The target was a toxin from Actinomycetota.

Target sequence: MRPQWGEVWWCDTVTAGRRPCVVLSRNAAISRLDKVLVVPATTTVRGLESEVELDPDHDAVPRWCVLNLDTPEVLPRSAFSERVGSLSFDRMQQVCRALAAAVDCR

Starting binder sequence: MSPEEWILSLSDAEFDRVMAAHVRRMRDKAIRRLAAAERSGMPGEELERFRRKAELFIRVMEAHIEALEAQS

This is the structural model for those sequences.
């Protein structure tokens, strides 16, 4: 029902239309501001340390895609339409590593 | 400490501050790119399309920053 950290949801993004997004907010379910930090999935690959490749055979995503942690978005909860599933703990560690690369000025 | 351990070790408030700083860097880069495009000699129709997209992006980044800072 409420988006939680590591979940994959179909979301209406502001600039890129509807796409799968991975929830990065730690307290999204209790946020009274109704704002959730996500990373939208893309098919554009840059080969960066700030990217995580996801595979629908092993990850809860509808298609092969890449998360680009350089470009997170904050979306209202009303933008979340359908839960796809959750990423594994190991995958979320990869996401956190990619996020560290994105924010660490590398 | 590994990079993923560092991210996971942040409090909710620290995490939101780190992310707000990151989004600020994205916004600032977009502002610089728009200024460069305005001086580049880009054709007027192309410049107008670029400017509209950049200004929307900047406004969206500002909204993200505000939301992240309000949550901390």
């Amino acid at each position: 029902m409420r988006p939680q950290w590591g979940e994959v949801w179909w979301c209406d993004t502001v600039t890129a239309g509807r796409r799968p997004c991975v929830v990065l907010s730690r307290n999204a379910a209790i946020s009274r501001l109704d704002k959730v930090l996500v990373v939208p999935a893309t098919t554009t690959v840059r080969g960066l340390e700030s990217e995580v490749e996801l595979d629908p055979d092993h990850d809860a995503v509808p298609r092969w895609c890449v998360l680009n942690l350089d470009t997170p978005e904050v979306l209202p909860r009303s933008a979340f339409s359908e839960r796809v599933g959750s990423l594994s703990f190991d995958r979320m560690q990869q996401v956190c590593r990619a996020l560290a690369a994105a924010v660490d000025c590398r | 400490m590994s990079p993923e351990e560092w991210i996971l070790s942040l409090s909710d408030a620290e995490f939101d501050r780190v992310m707000a700083a990151h989004v600020r860097r994205m916004r600032d880069k977009a502002i610089r790119r728009l200024a460069a495009a305005e001086r580049s000699g880009m054709p007027g129709e192309e410049l107008e399309r670029f400017r509209r997209k950049a200004e929307l992006f900047i406004r969206v980044m500002e909204a993200h920053i505000e939301a992240l800072e309000a949550q901390s």

All structures and binding outcomes described here were computed, not measured.

The first step was H64K, in the binder's third helix. H64 lay against target E73 and V74 and hydrogen-bonded to the backbone of V74. Our model suggested that H64K greatly hindered recognition of the target, and the starting design remained the current lead. The lysine bonded to the backbone of target P72 instead, while binder L8 and L68 lost contact with target W5 and V74, respectively. A flexible, charged chain probably seated the helix less well than the compact ring had.

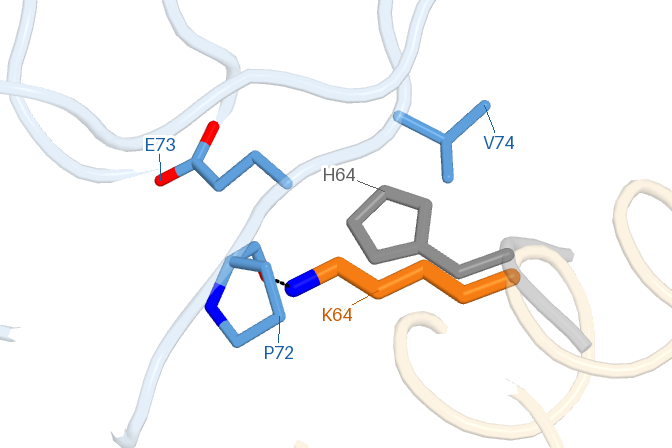
H64K beside target P72, E73 and V74, with the old side chain in gray, the new one in orange and target residues in blue. Here and below, any dashes link polar atoms that lie close in one sampled model; the text goes by what most predictions agree on, which may be fewer bonds.

Next came M26Q, in the second helix, where methionine touched target D70, T71 and P72. The predicted call was that binding went up, and this variant became the current lead. Glutamine touched only D70, while binder E4 gained a contact with target Q93. A polar amide may have suited the acidic D70 better than a hydrophobic side chain did.

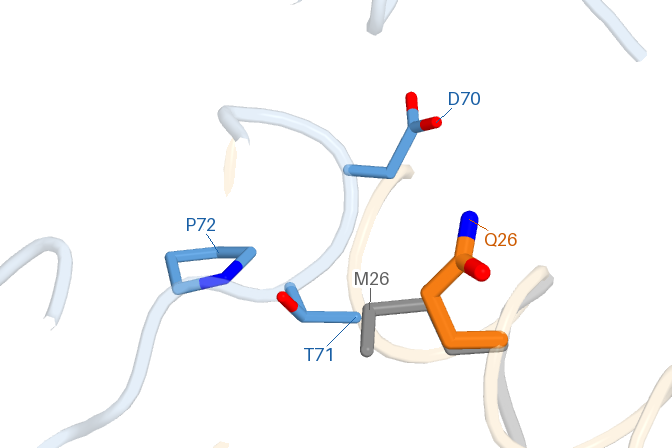
M26Q with target D70, T71 and P72.

Step three made E4Q+L8N in the first helix. E4 contacted target Q93, C96 and R97, forming a salt bridge with R97, and L8 rested on target W5 and C96. Predicted affinity fell, and the pair was dropped. Q4 kept only C96, N8 had no steady partner, and binder I7 lost target A100. Removing a charge pair and a hydrophobic contact together probably loosened the helix, though their shares could not be separated.

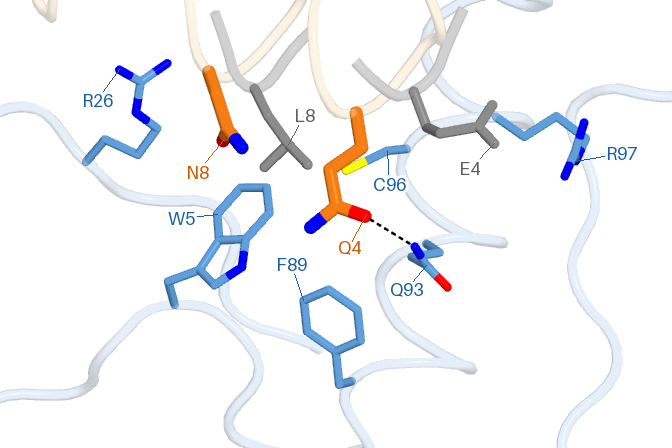
E4Q+L8N with target W5, Q93, C96 and R97.

Step four, E4L+W6I, replaced the same glutamate along with a tryptophan that covered target A100 and V103. After these swaps, the binder was expected to hold the target far more loosely than the current lead did, and neither was kept. No reliable bound arrangement emerged. Leucine could not form a salt bridge and isoleucine offered less surface than tryptophan, so either might have been responsible.

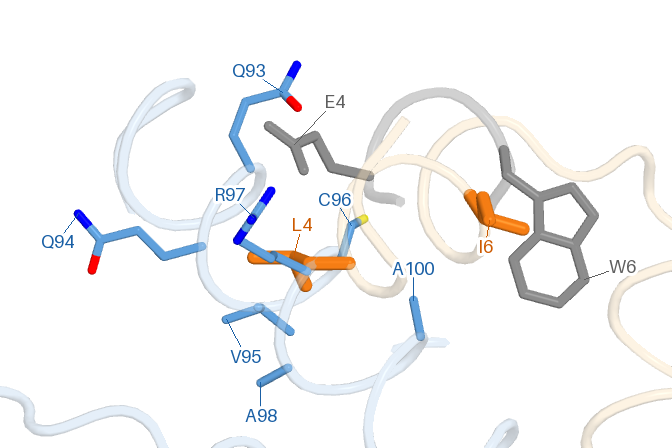
E4L+W6I laid onto the earlier design's pose, near target Q93, C96, R97 and A100.

Step five was L10I+H64M. L10, in the loop after the first helix, made a backbone hydrogen bond to target R26, and H64 was bonded to the backbone of target V74. The prediction was that the pair rendered the binder much less potent, so it was discarded. The binder's placement was too uncertain to assign contacts. Methionine lacked histidine's hydrogen-bonding ring, and isoleucine's branching close to the backbone may have strained the loop.

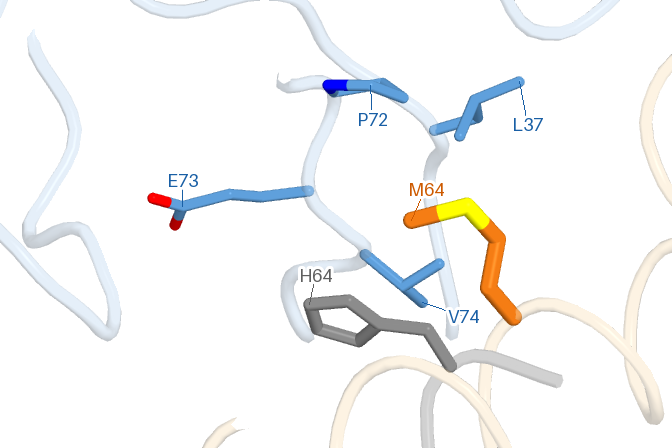
H64M with target L37, P72, E73 and V74.

Step six combined I7Y+Q26L. I7 nestled against target C96, L99 and A100 and made a backbone hydrogen bond to target R26, while Q26 touched target D70. Relative to the current lead, the variant was a far poorer binder in the prediction and was set aside. It found no dependable position on the target. Tyrosine may have crowded the hydrophobic patch, and leucine gave up the polar group beside D70.

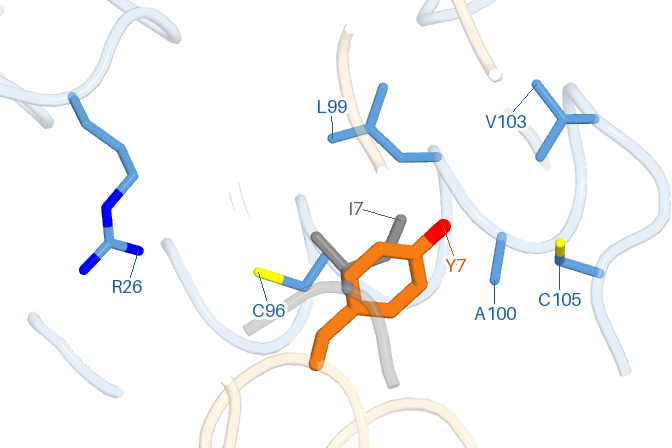
I7Y with target R26, C96, L99 and A100.

Step seven, P3K+E4N, changed two neighbors that both touched target R97, E4 through its salt bridge. Our model suggested that the pair severely impaired recognition, and the current lead stood. The complex could not be modelled with confidence. Removing a negative charge and adding a positive one beside an arginine plausibly turned attraction into repulsion.

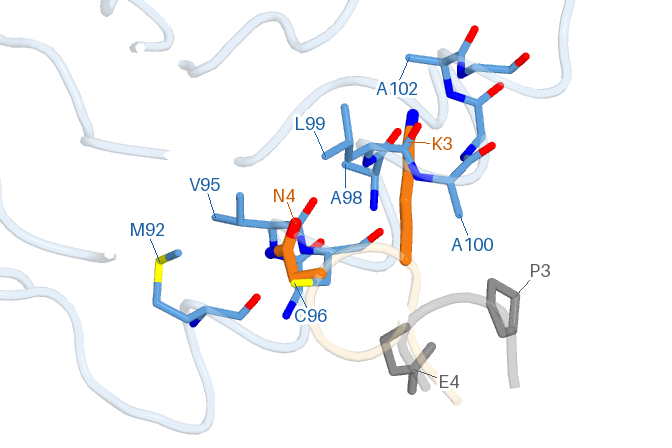
P3K+E4N laid onto the earlier design's pose, near target C96, L99 and A100.

Step eight was L68I, at a third-helix leucine that leaned on target V74. This time the computed call was flat, and leucine was retained. Isoleucine made the same contact, suggesting that this spot tolerated a different shape at the same size and hydrophobicity.

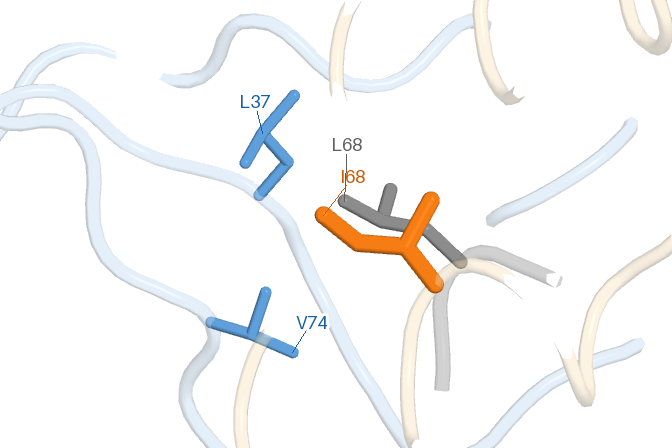
L68I with target L37 and V74.

Step nine placed L10F+S11F in the first loop. L10 hydrogen-bonded to target R26 through the backbone, and S11 only grazed that arginine. Predicted affinity dropped steeply, and both swaps were abandoned. No trustworthy pose remained to explain the loss, although two bulky rings may have distorted the short loop.

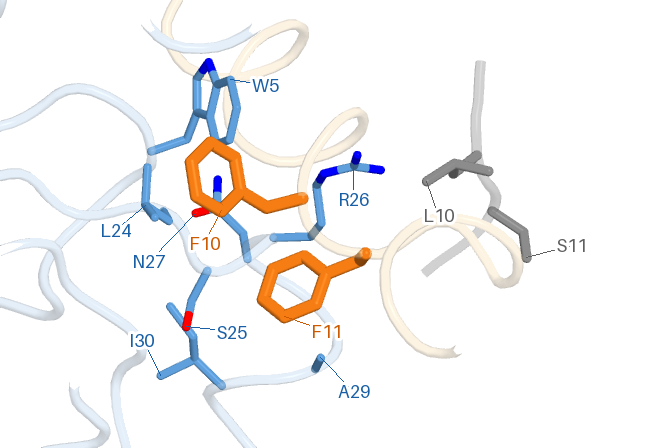
L10F+S11F laid onto the earlier design's pose, near target W5, S25 and R26.

Step ten was P3I+R25Y. P3 touched target R97. R25, in the second helix, hydrogen-bonded to the backbone of target V103 and lay against the like-charged target R106. With these swaps, the modelled grip was far looser than that of the current lead, which stayed in place. The binding geometry became uncertain. Any relief from charge repulsion was apparently outweighed, perhaps by losing arginine's hydrogen bond or proline's rigidity at the start of the first helix.

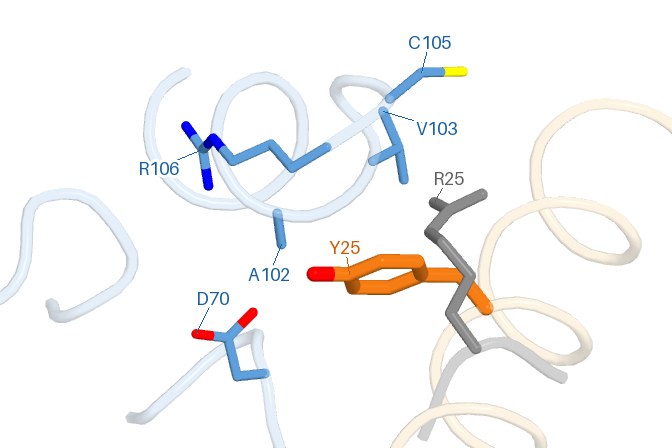
R25Y with target A102, V103 and R106.

Step eleven made Q71M+S72A at the binder's C-terminus. Q71 touched target L33, and S72 had no steady partner. The pair was predicted to render the binder more potent and was carried into the current lead. M71 kept L33 and added a backbone hydrogen bond to target R32, while A72 remained free. Binder V60 and L68 also gained target T15 and L37, respectively. Methionine probably suited the leucine better than glutamine had, but alanine's greater preference for a helix could also have helped.

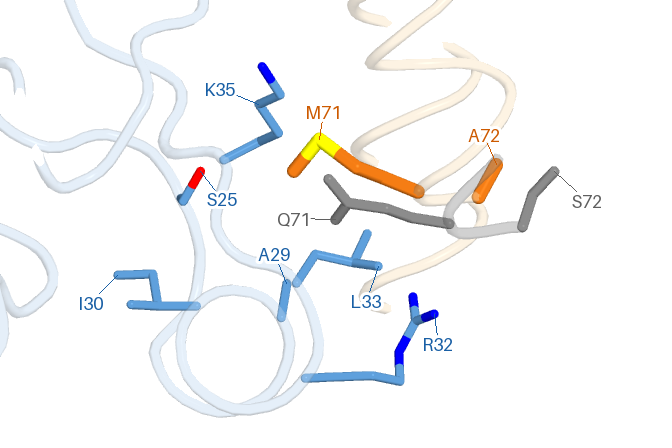
Q71M+S72A with target A29, R32, L33 and K35.

Step twelve, Q26R+M71E, replaced the glutamine beside target D70 and the methionine that engaged target R32 and L33. Compared with the current lead, this made a poorer predicted binder and was not adopted. The binder's new arginine touched target D70 and T71 and bonded to the D70 backbone, but E71 lost the bond to R32 and only brushed L33. Binder A67 gained target K35, while V60 lost target T15. A carboxylate beside a leucine was a plausible cause, though neither swap was tested alone.

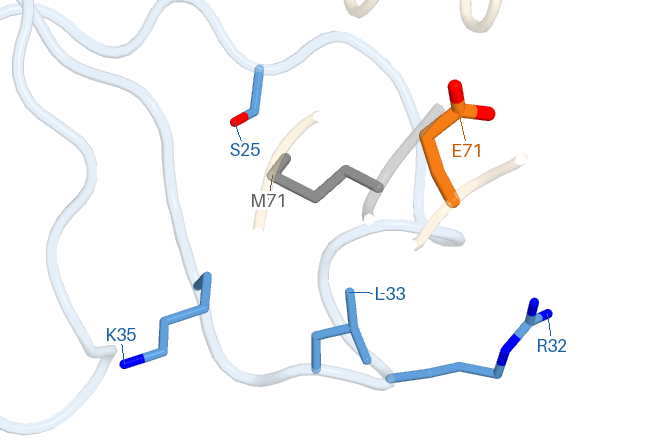
M71E with target R32, L33 and K35.

Step thirteen was E4T+I7E. E4 paired with target R97, and I7 sat against target C96, L99 and A100. Our model suggested a large loss of recognition, and the pair was rejected. No convincing docked structure resulted. Threonine could not keep the salt bridge, and moving a glutamate onto a hydrophobic patch probably carried a high cost in shedding water.

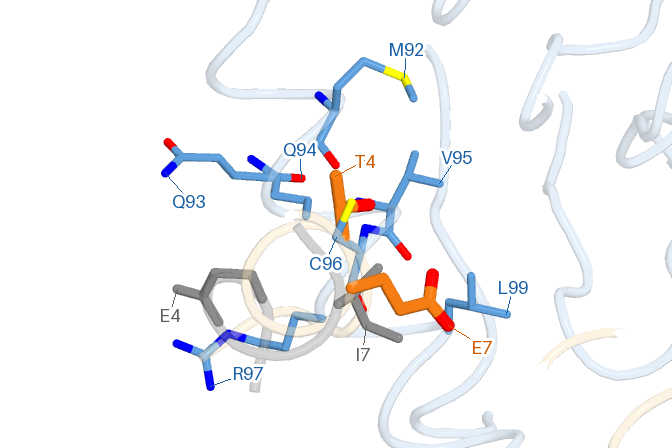
E4T+I7E laid onto the earlier design's pose, near target Q93, C96, R97 and L99.

Step fourteen made F57K+E62A in the third helix. F57 touched target T71, while E62 had no lasting target contact. The call was that predicted binding rose, and both swaps joined the current lead. The binder shifted on the target, with K57 now against target T15 and A62 still unengaged. Binder D16 gained a salt bridge with target R26, F15 reached target W5, and V23 reached target L37. Meanwhile, binder I7 and L10 lost their backbone bonds to R26, and L8 left W5. The gain probably came from this reseating as a whole and could not be assigned to either swap.

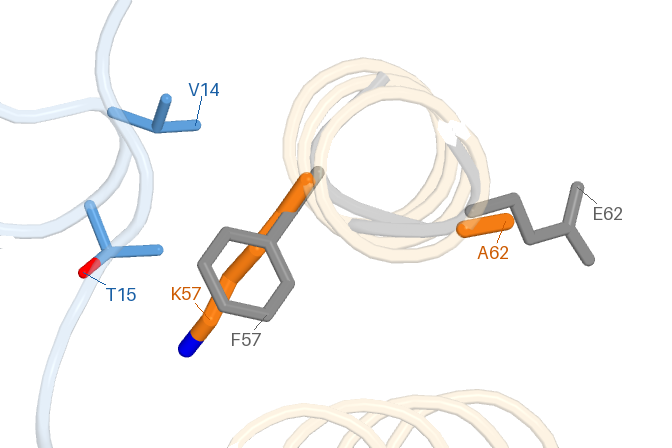
F57K+E62A with target V14 and T15, the old binder laid onto the new pose.

Step fifteen was E4S+L68W. E4 still formed its salt bridge with target R97, while L68 now only skimmed target L33. Computed affinity fell sharply, and the current lead was unchanged. S4 touched target C96 and R97 without the salt bridge, and W68 contacted target L33 and L37. The earlier contacts of binder I7, L8 and L10 returned, but D12 and D16 lost target R26, and F15 lost target W5. The two lost salt bridges, from positions 4 and 16, probably mattered more than the restored contacts, and the large tryptophan may have helped displace the binder.

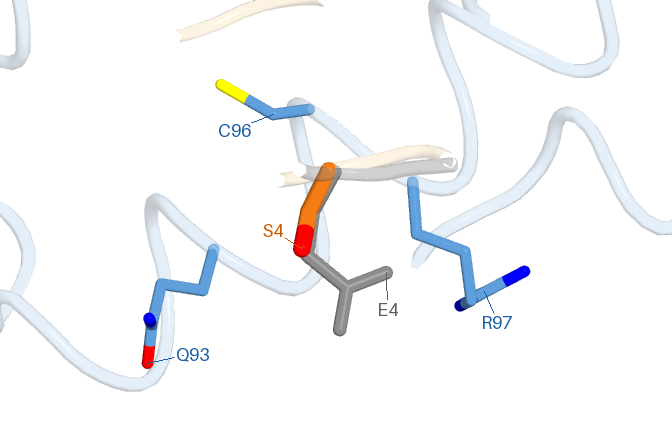
E4S with target Q93, C96 and R97.

Step sixteen was M71F, where methionine lay against target A29, R32 and L33. The swap was predicted to leave the binder about as tight as the current lead, so methionine stayed. Phenylalanine touched the same residues, suggesting that either hydrophobic side chain could cover this site.

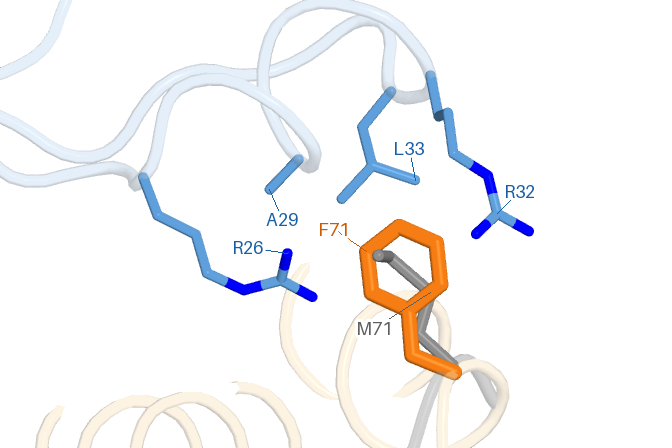
M71F with target A29, R32 and L33.

The best design overall came from step fourteen and carried M26Q+F57K+E62A+Q71M+S72A. It was predicted to bind far better than the starting design, with a confidently modelled interface.

Final binder sequence: MSPEEWILSLSDAEFDRVMAAHVRRQRDKAIRRLAAAERSGMPGEELERFRRKAELKIRVMAAHIEALEAMA

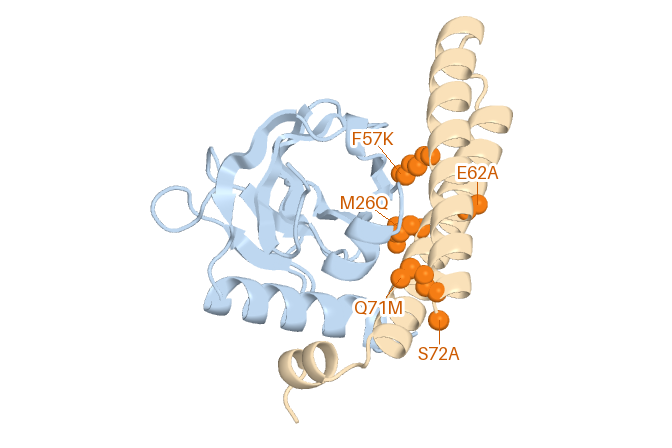
The whole final complex, with the target in pale blue, the binder in pale orange and the side chains that differ from the start as orange spheres.

Taken together, the predictions favored a hydrophobic center flanked by charge pairs. Binder W6, I7, L8, V18, M19 and V23 covered the surface formed by target L24, L37, C96, L99, A100 and V103, with F15 on target W5. Acidic side chains met the target's arginines, E4 pairing with R97, and D12 and D16 with R26. Every variant that replaced E4 fared worse, although each carried a second swap.

Elsewhere, the predictions favored glutamine over methionine at binder position 26, near target D70 and P72, and histidine over lysine at 64, beside target V74. Position 71 suited methionine or phenylalanine against target L33, and K57 with A62 was favored as a pair. The changes to avoid, judged mostly from paired swaps, were removing the acid at 4, adding positive charge near target R97, shrinking W6, making 7 bulky or charged, making 8 polar, crowding the loop at 10 and 11, replacing R25 with tyrosine, and putting an acid at 71.